Biochemist: The target is a carrier domain-containing protein from an Acidobacteriota bacterium, possibly one domain of a longer chain, and the binder is a nanobody. Residues are counted sequentially along each chain, not by an antibody scheme.
Target sequence: MHECNAKDLRDFLNLYLAEKLQADGRSFPDDFGDSCDLLLSGVIDSLGLVELMTALQERCGREIDFDALDPEQMTKVGPLCDFVADQMERFPSSEKLAISGGSLLA
Starting nanobody, our first reference: QVQLVESGGGLVQPRGSLRLSCAASGFSSTIFSVSWYRQAPGKEREMVSTIDSLIGKTNYSDSVKGRFTISRDNAKNTVYLHMNSLKPEDTAVYYCNALTFRGDPWGQGTQVTVSS

A model of the two together, with the target as the first chain:
Amino acid sequence: MHECNAKDLRDFLNLYLAEKLQADGRSFPDDFGDSCDLLLSGVIDSLGLVELMTALQERCGREIDFDALDPEQMTKVGPLCDFVADQMERFPSSEKLAISGGSLLA
Amino acid sequence: QVQLVESGGGLVQPRGSLRLSCAASGFSSTIFSVSWYRQAPGKEREMVSTIDSLIGKTNYSDSVKGRFTISRDNAKNTVYLHMNSLKPEDTAVYYCNALTFRGDPWGQGTQVTVSS
């Protein structure tokens, strides 16, 4: 598994989006950063956001409960990455431990 | 699970107007966009219009631009398709479809018939 702290997730998101933008012949907006709204800025559309969320889940190797994130926050780089990092911290791989016969449940 | 119910279809004269509704319920997942599709007998289902549910950006097929308007009412969890200047060629079953993280549910469809 990759490290999934907030910095690692920002690095992943930047690389993921850079590749997507380059394929479309586009570049990042000049003010790209934590406060950037991915939909309002036009970096991605709604389908692109769903694909990014799927990629974040795959990067972290487990399901993320994105329905717990405020929709107004999930379109912004910083809050999205922070939410995923918080999910990974709050709910460590106890699912894997429980499946393998681990003693800790929930 | 998200469930979609279309309504507002019916029989209308050419150059008439109709408003279709797509009411969403059972929200366990965020809806990222809602699209209207239509399917005439013997034809493939085609996109008519899309609205982004988060920022409200709209798109239209060339065949309906200037005649149809898509809008949403977040308080009612409902997306509308305002259809003006209707033509016989607009006769179809109209379906709404939602993009969610956990799937893309379809409504049951509502019939629109434009007859002379």
């Amino acid at each position: 598994m990759h490290e999934c702290n907030a910095k690692d997730l920002r690095d992943f998101l930047n690389l993921y989006l850079a590749e997507k933008l380059q394929a479309d012949g586009r570049s990042f907006p000049d003010d790209f950063g934590d406060s950037c709204d991915l939909l309002l800025s036009g970096v991605i559309d709604s389908l692109g956001l769903v694909e990014l969320m799927t990629a974040l889940q795959e990067r972290c190797g487990r399901e993320i409960d994105f329905d717990a994130l405020d929709p107004e926050q999930m379109t912004k780089v910083g809050p999205l990455c922070d939410f995923v990092a918080d999910q990974m911290e709050r709910f460590p791989s106890s699912e894997k431990l429980a499946i393998s016969g681990g003693s800790l449940l929930a | 699970q998200v469930q979609l119910v279309e309504s507002g279809g019916g029989l209308v004269q050419p150059r008439g107007s109709l408003r279709l509704s797509c009411a969403a319920s059972g929200f366990s997942s965020t809806i990222f966009s809602v699209s209207w599709y239509r399917q005439a007998p013997g034809k493939e289902r085609e996109m008519v219009s899309t609205i982004d549910s988060l920022i409200g950006k709209t798109n239209y097929s060339d065949s309906v631009k200037g005649r149809f308007t898509i809008s949403r009412d977040n308080a009612k969890n409902t997306v509308y398709l305002h259809m003006n200047s209707l033509k016989p060629e607009d006769t179809a079953v109209y379906y709404c479809n939602a993009l969610t993280f956990r799937g893309d549910p379809w409504g049951q469809g509502t019939q629109v018939t434009v007859s002379s």
Everything said here about structure or binding is inferred by computation; none of it has been observed in an experiment.

Biochemist: The first edit is D52F, in CDR2. In the reference, the binder's Asp52 hydrogen-bonds to the target's Ser46. Tell me plainly whether D52F is predicted to help or harm binding.

Structural biologist: Harm it, by a large margin in the predictions, so the reference stays. The model finds no placement of this variant that it trusts, so there are no new contacts to read for Phe52. My inference is size: a bulky aromatic ring replaces a small acidic side chain and may not fit beside Ser46.

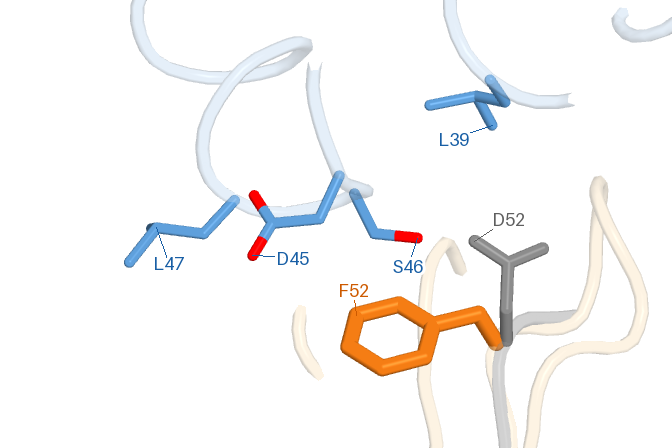
Close-up of D52F, laid onto the reference's pose, with the old side chain in gray, the new one in orange and the target's Leu39, Asp45, Ser46 and Leu47 in blue. Here and below, any dashes link polar atoms that lie close in one sampled model; the description keeps to bonds found in a majority of the models.

Biochemist: Next is S28V, in CDR1. The binder's Ser28 sits at the edge of the interface and only grazes the target's Asp67. Relative to the reference, is the S28V variant predicted to be a tighter or a looser binder?

Structural biologist: Looser, and the predicted drop is large. The reference is unchanged. Again the model settles on no reliable pose, so I can't say what Val28 touches. Ser28 had so little contact to lose that the contacts don't explain a fall of this size.

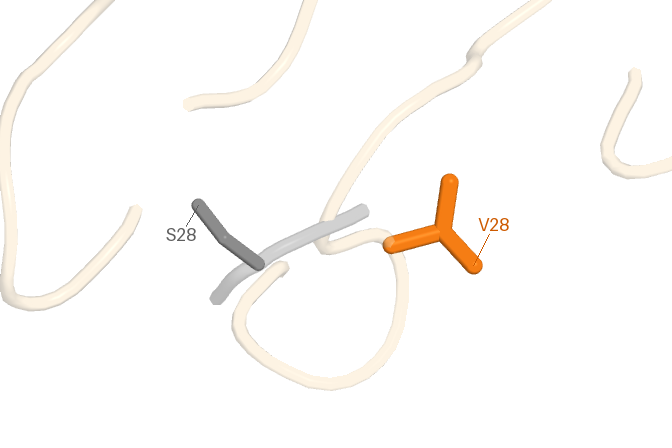
Close-up of S28V, laid onto the reference's pose, with no target residue close enough to be drawn.

Biochemist: Now L54I, in CDR2. The binder's Leu54 rests against the target's Leu39. In what direction, if any, would L54I move predicted binding?

Structural biologist: In no clear direction; it ranks about level with the reference, which we keep. Ile54 still packs against Leu39 and also reaches the target's Thr75. Leucine and isoleucine are equally large and equally greasy, which probably explains why the swap is tolerated. The extra contact with Thr75 brings no visible benefit.

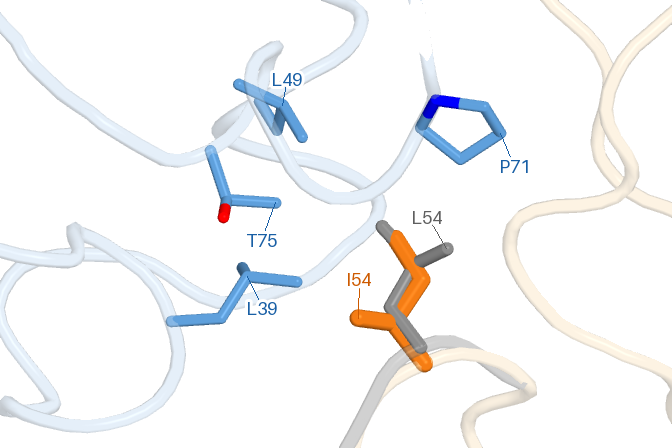
Close-up of L54I with the target's Leu39, Leu49, Pro71 and Thr75.

Biochemist: Then F32H, in CDR1. The binder's Phe32 packs against Leu49, Val50, Met53 and Met74 of the target, and its backbone hydrogen-bonds to Ser46. Could you say whether, after F32H, the binder is expected to attach better than before?

Structural biologist: No, it is expected to attach much less well, and the reference stands. No dependable pose comes out, so the contacts of His32 are unknown. The likely reason is polarity: histidine is a ring too, but a more polar one, and the four target side chains around it are all hydrophobic.

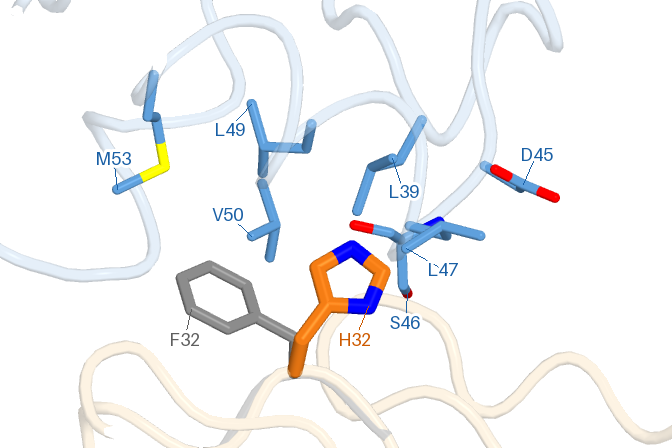
Close-up of F32H, laid onto the reference's pose, with target residues including Ser46, Leu49, Val50 and Met53.

Biochemist: S33Y is the neighboring position in CDR1. The binder's Ser33 makes only slight contact with the target's Ser46. Does S33Y reduce the predicted affinity?

Structural biologist: Yes, it reduces it. This is a plain loss rather than a collapse, and the reference carries on. The model has no firm pose to offer for the variant, so what Tyr33 does is unclear. Tyrosine is far larger than serine, so crowding is a fair guess, but only a guess.

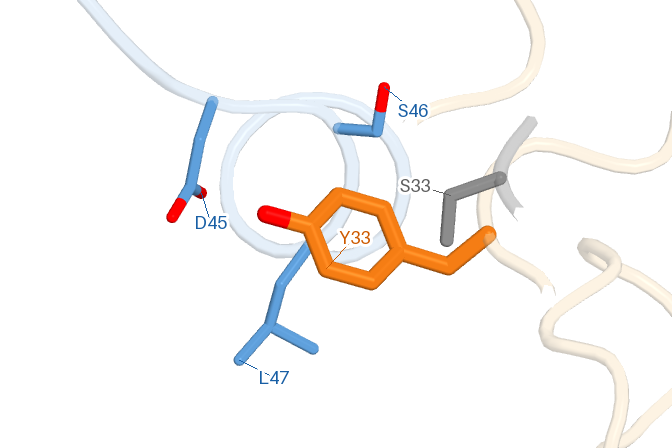
Close-up of S33Y with the target's Asp45, Ser46 and Leu47.

Biochemist: The next variant combines three edits: T30L in CDR1, D52G in CDR2 and F101L in CDR3. In the reference, Thr30 hydrogen-bonds to Asp67 through its backbone, Asp52 hydrogen-bonds to Ser46, and Phe101 packs against Met53, Thr54, Gln57 and Phe66. Gain, loss or no change in the predictions?

Structural biologist: Loss, and a large one. We stay with the reference. The complex isn't placed with any confidence, so none of the three new residues has contacts worth quoting. Glycine has no side chain with which to keep the bond to Ser46, and leucine offers less surface than phenylalanine, but the edits came together and the blame can't be divided.

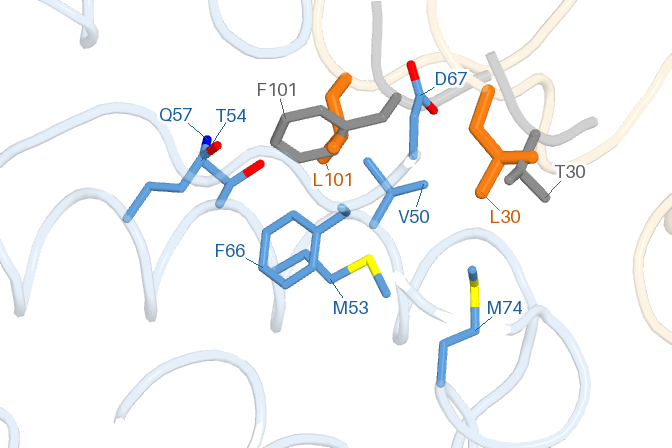
Close-up of F101L and T30L with target residues including Met53, Gln57, Phe66, Asp67 and Met74.

Biochemist: Another triple: S28N in CDR1, L54E in CDR2 and L99Y in CDR3. Ser28 grazes Asp67, Leu54 packs on Leu39, and Leu99 packs on Ser46, Leu47 and Val50. Tell me plainly whether this set is predicted to help or harm binding.

Structural biologist: Harm, strongly, so the reference doesn't move. The model can't commit to a pose here either. One suspect is L54E, which puts a negative charge where a greasy side chain met the target's Leu39. That is inference, and the variant doesn't isolate it from the other two edits.

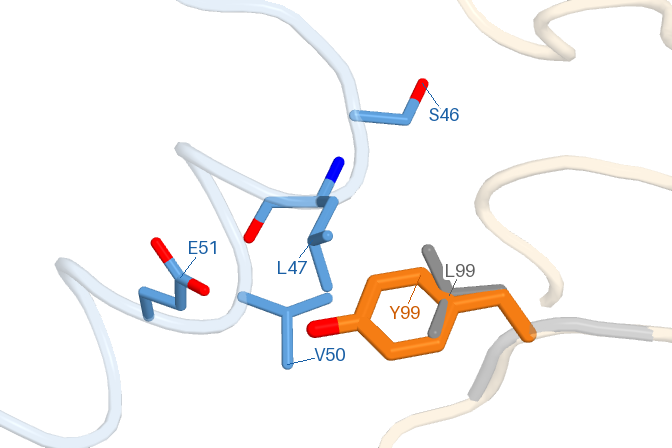
Close-up of L99Y, laid onto the reference's pose, with the target's Ser46, Leu47, Val50 and Glu51.

Biochemist: F101T alone, in CDR3. The binder's Phe101 packs against the target's Met53, Thr54, Gln57 and Phe66. Is the F101T variant modelled as a tighter or a looser binder than the reference?

Structural biologist: Much looser, and the reference holds. There is no trustworthy pose, so contacts for Thr101 can't be listed. Here a single edit is responsible. Threonine is small and partly polar, so it probably can't replace the broad aromatic surface that phenylalanine lays across those four residues.

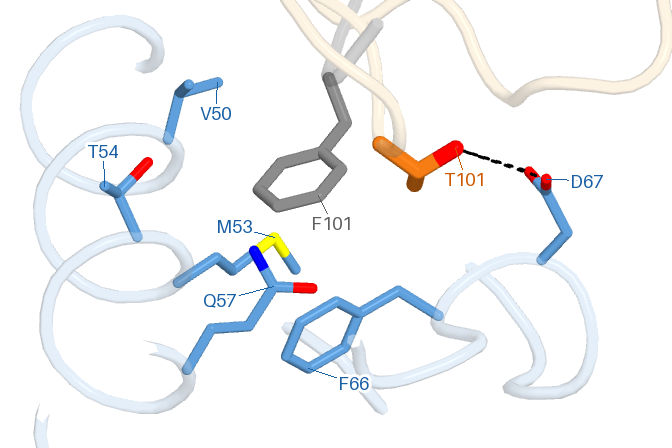
Close-up of F101T with target residues including Met53, Thr54, Gln57 and Phe66.

Biochemist: Three edits again: T30I and F32L in CDR1, with I55V in CDR2. Thr30 has its backbone hydrogen bond to Asp67. Phe32 has its packing on Leu49, Val50, Met53 and Met74 and its backbone bond to Ser46. Ile55 packs on Leu39 and Leu40. In what direction would the set move predicted binding?

Structural biologist: Downward, by a plain but not extreme amount. The reference is kept. Ile30 retains the backbone bond to Asp67 and packs on that residue too, and Val55 still covers Leu39 and Leu40. Leu32 is what changes most: it only brushes Ser46, Val50 and Met74. Nearby, Phe101 gains Met74 but loses Thr54 and Gln57. The thinner contact at position 32 is the likeliest reason, though the set doesn't prove it.

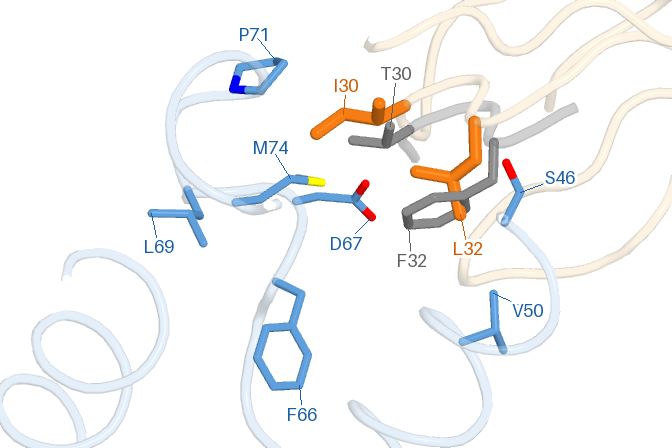
Close-up of F32L and T30I with target residues including Ser46, Val50, Asp67 and Met74.

Biochemist: F32G takes the side chain at position 32 away altogether. Phe32 is the residue packed among Leu49, Val50, Met53 and Met74. Is the binder expected to attach better after this edit?

Structural biologist: No, far less well, and the reference remains in place. The model loses its grip on the pose, so nothing can be read for Gly32. With no side chain, glycine can't fill the space among those hydrophobic residues, which is probably enough to account for the loss.

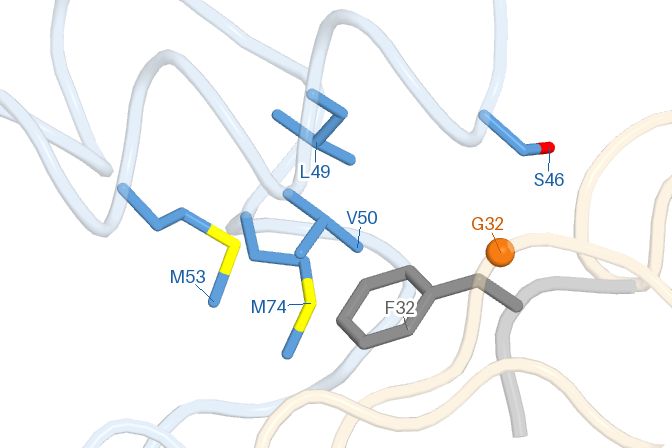
Close-up of F32G, laid onto the reference's pose, with the target's Ser46, Leu49, Val50, Met53 and Met74.

Biochemist: Now T30R in CDR1, D52I in CDR2 and F101T in CDR3, together. The residues replaced are Thr30, with its backbone bond to Asp67; Asp52, bonded to Ser46; and Phe101, packed on Met53, Thr54, Gln57 and Phe66. Does this set reduce the predicted affinity?

Structural biologist: Yes, greatly, and we keep the reference. No confident placement emerges. An arginine near the acidic Asp67 sounds attractive, but this variant can't test the idea: F101T was already predicted to be very costly alone, and it may mask whatever the other two edits do.

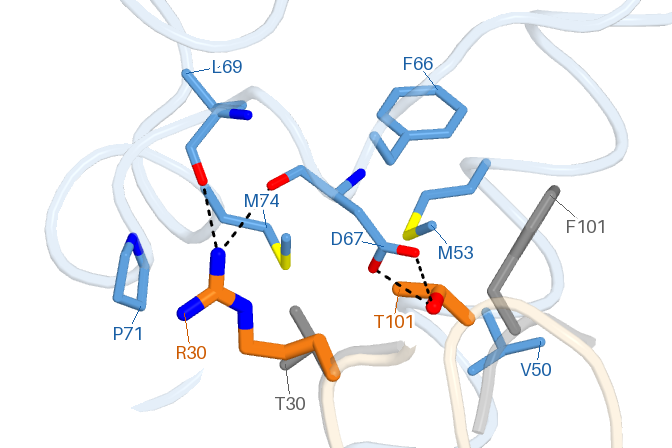
Close-up of F101T and T30R with target residues including Met53, Phe66, Asp67 and Met74.

Biochemist: D52V, back in CDR2. Asp52 still has its hydrogen bond to the target's Ser46, and valine can't make one with its side chain. Gain, loss or no change in the predictions?

Structural biologist: Gain, a plain one, so D52V is carried forward into the reference. Val52 itself does little, just touching Leu39 and Ser46. Elsewhere, Thr30 now packs on Met74 and Leu54 on Thr75, while Ser29 gives up a hydrogen bond to Asp67. With one bond lost at position 52 and another at 29, the contacts don't clearly explain the improvement.

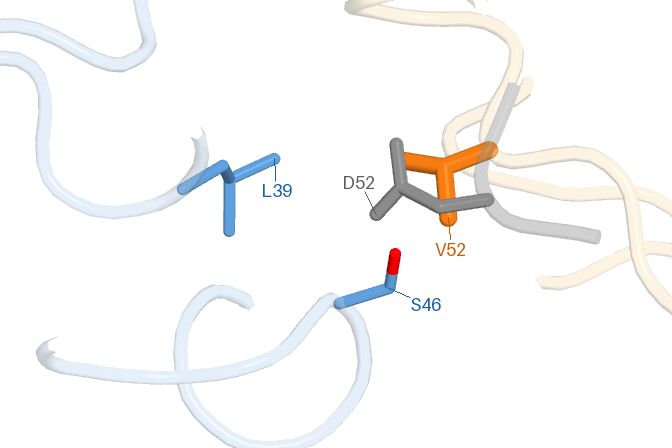
Close-up of D52V with the target's Leu39 and Ser46.

Biochemist: The same position again, now V52E. The reference's Val52 barely meets Leu39 and Ser46. Tell me plainly whether V52E is predicted to help or harm binding.

Structural biologist: Help, again by a plain margin, and the reference now carries Glu52. Its side chain hydrogen-bonds to Ser46, including to that residue's backbone, and packs on it as well. Phe32 gains a backbone bond to Ser46, while Thr30 loses its packing on Pro71. The likely reason is that glutamate is polar and long enough to engage Ser46 where valine could not.

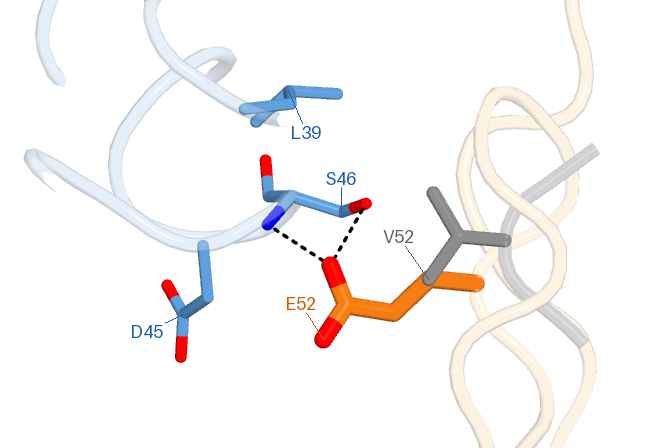
Close-up of V52E with the target's Leu39, Asp45 and Ser46.

Biochemist: S33G, in CDR1. Ser33 still has only its light touch on Ser46. Is the S33G variant predicted to be a tighter or a looser binder than the reference?

Structural biologist: Looser by a wide margin, so the reference stays put. Gly33 has no steady contact with the target. Since Ser33 had so little to begin with, the lost contact can't account for such a large effect. Glycine is more flexible than serine, and a less settled loop is possible, but the contacts don't show it.

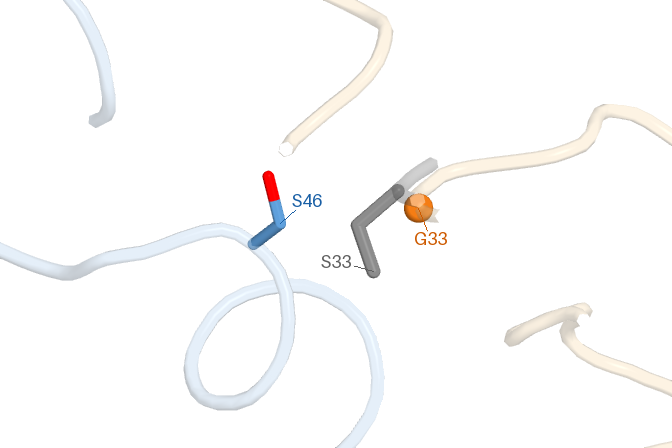
Close-up of S33G with the target's Ser46.

Biochemist: F32L, this time alone. Phe32 packs on Leu49, Val50, Met53 and Met74, and its backbone bonds to Ser46. In what direction would F32L move predicted binding?

Structural biologist: Downward, plainly though not drastically, and the reference is retained. Leu32 keeps the backbone bond to Ser46 but loses steady packing on all four hydrophobic residues. Thr30 gains a hydrogen bond to Asp67, and Phe101 picks up Met74 while dropping Gln57. Leucine is greasy but smaller than phenylalanine, so it probably covers too little of the target here.

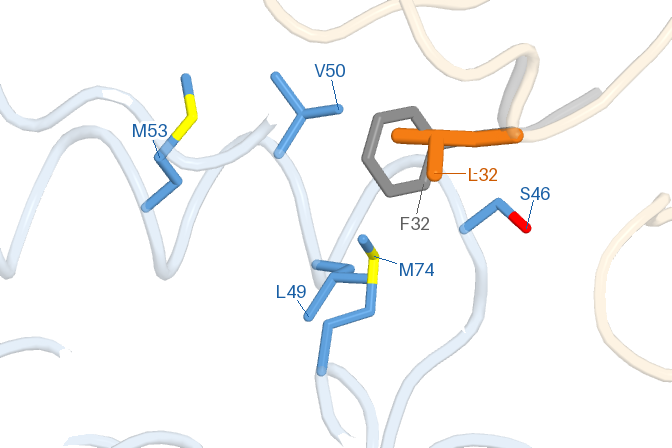
Close-up of F32L with the target's Ser46, Leu49, Val50, Met53 and Met74.

Biochemist: L99I, in CDR3. The binder's Leu99 packs on Ser46, Leu47 and Val50. Is the binder expected to attach better with isoleucine there?

Structural biologist: No, much less well, and the reference is unaltered. Ile99 holds on to Leu47 and Val50 but loses Ser46. The two side chains match in size and greasiness, so the difference may lie in the shape of the branching. One lost contact only partly explains so large a drop.

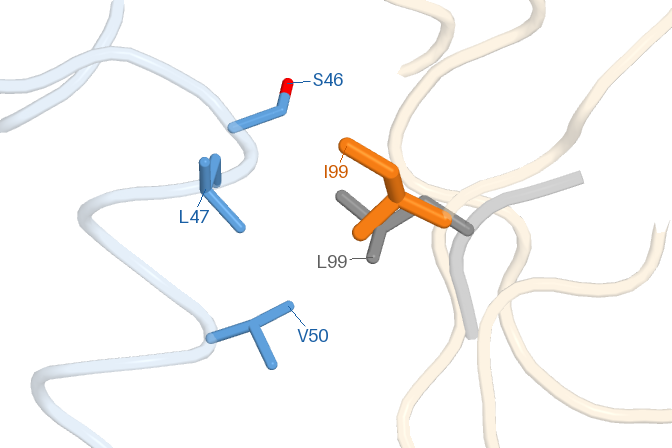
Close-up of L99I with the target's Ser46, Leu47 and Val50.

Biochemist: Three edits together: S29T in CDR1, K57R in CDR2 and R102H in CDR3. Ser29 just grazes Asp67, Lys57 has no steady contact, and Arg102 forms salt bridges with Glu63, Asp65 and Asp67. Does this set reduce the predicted affinity?

Structural biologist: No, it raises it, by a plain step, and all three edits enter the reference. Thr29 hydrogen-bonds to Asp67, and Arg57 hydrogen-bonds to the backbone of Leu39. His102 gives up the salt bridges but hydrogen-bonds to Asp67. The two new polar contacts may outweigh what arginine provided, but the edits came as a set and none can be credited individually.

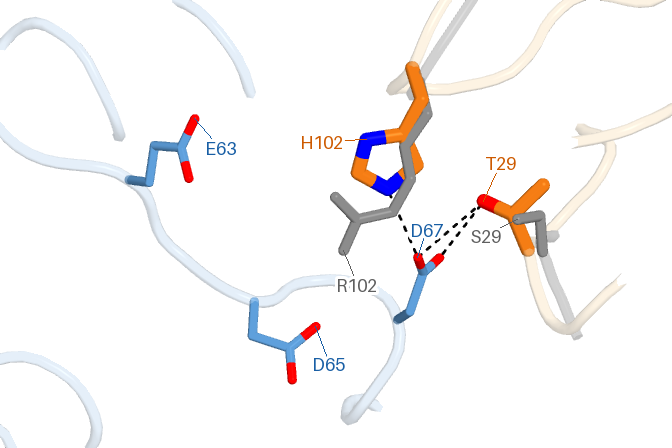
Close-up of R102H and S29T with the target's Glu63, Asp65 and Asp67.

Biochemist: And T29V and F32I in CDR1, with R57V in CDR2. Thr29 has its bond to Asp67, Phe32 its hydrophobic packing and backbone bond to Ser46, and Arg57 its bond to the backbone of Leu39. Gain, loss or no change in the predictions?

Structural biologist: Loss, a large one, so the reference stands. Val29 only skims Asp67, Ile32 packs on Ser46 alone, and Val57 touches nothing steadily. Thr30 gains a bond to Asp67 and Phe101 gains Met74, but Glu52 loses its packing on Ser46 and its bond to that residue's backbone, and Leu99 loses Leu47. Valine's side chain can't hydrogen-bond, which fits the losses at 29 and 57, but the share due to each edit is unknown.

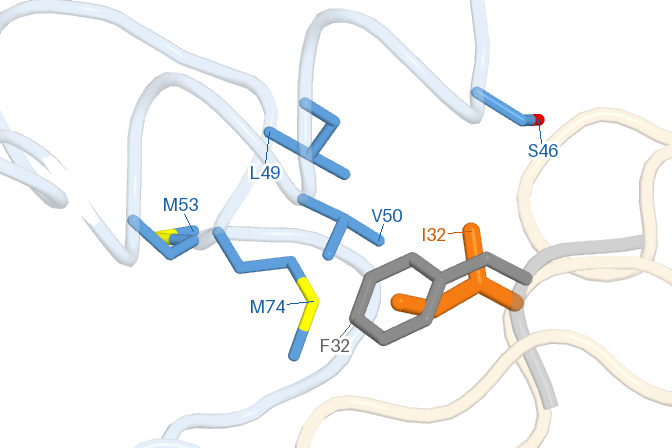
Close-up of F32I with the target's Ser46, Leu49, Val50, Met53 and Met74.

Biochemist: So which design ends up as the overall best?

Structural biologist: The one carrying S29T, D52E, K57R and R102H relative to the start. It is predicted to bind far better than the starting nanobody, and its modelled interface is confident.
Final nanobody: QVQLVESGGGLVQPRGSLRLSCAASGFSTTIFSVSWYRQAPGKEREMVSTIESLIGRTNYSDSVKGRFTISRDNAKNTVYLHMNSLKPEDTAVYYCNALTFHGDPWGQGTQVTVSS

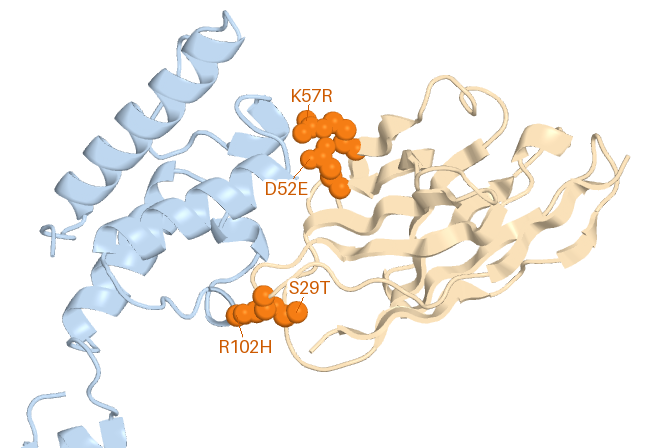
The whole final complex, with the target in pale blue, the binder in pale orange and the side chains that differ from the start as orange spheres.

Biochemist: What, then, does this target want from a binder?

Structural biologist: First, the predictions favor large hydrophobic side chains over its greasy surface. At position 32 they favor phenylalanine, against Leu49, Val50, Met53 and Met74: leucine alone costs something, and histidine or glycine costs far more. At 101 they favor phenylalanine again, against Met53, Thr54, Gln57 and Phe66; threonine fails there alone, while leucine was tried only in a set. At 99, leucine is preferred even to isoleucine.

Biochemist: And the CDR2 side?

Structural biologist: Position 54 wants a greasy residue on Leu39, and leucine or isoleucine will do. Glutamate appeared there only in a losing set. Isoleucine at 55 covers Leu39 and Leu40; valine kept those contacts, but was never tested alone. At 52, glutamate on Ser46 is the best choice seen. Valine also ranked above the original aspartate, so a hydrogen bond isn't the whole story, and phenylalanine is one to avoid.

Biochemist: What about the target's acidic patch around Asp67?

Structural biologist: Side chains that can hydrogen-bond look suitable: threonine at 29 and histidine at 102, along with arginine at 57 reaching the backbone of Leu39. Those three arrived together, so that advice is tentative. Position 30 was never tested alone. Finally, leave serine at 28 and 33. They touch little, yet valine at 28 and either tyrosine or glycine at 33 are all predicted to weaken binding, a reminder that a short contact list doesn't make a position free to change.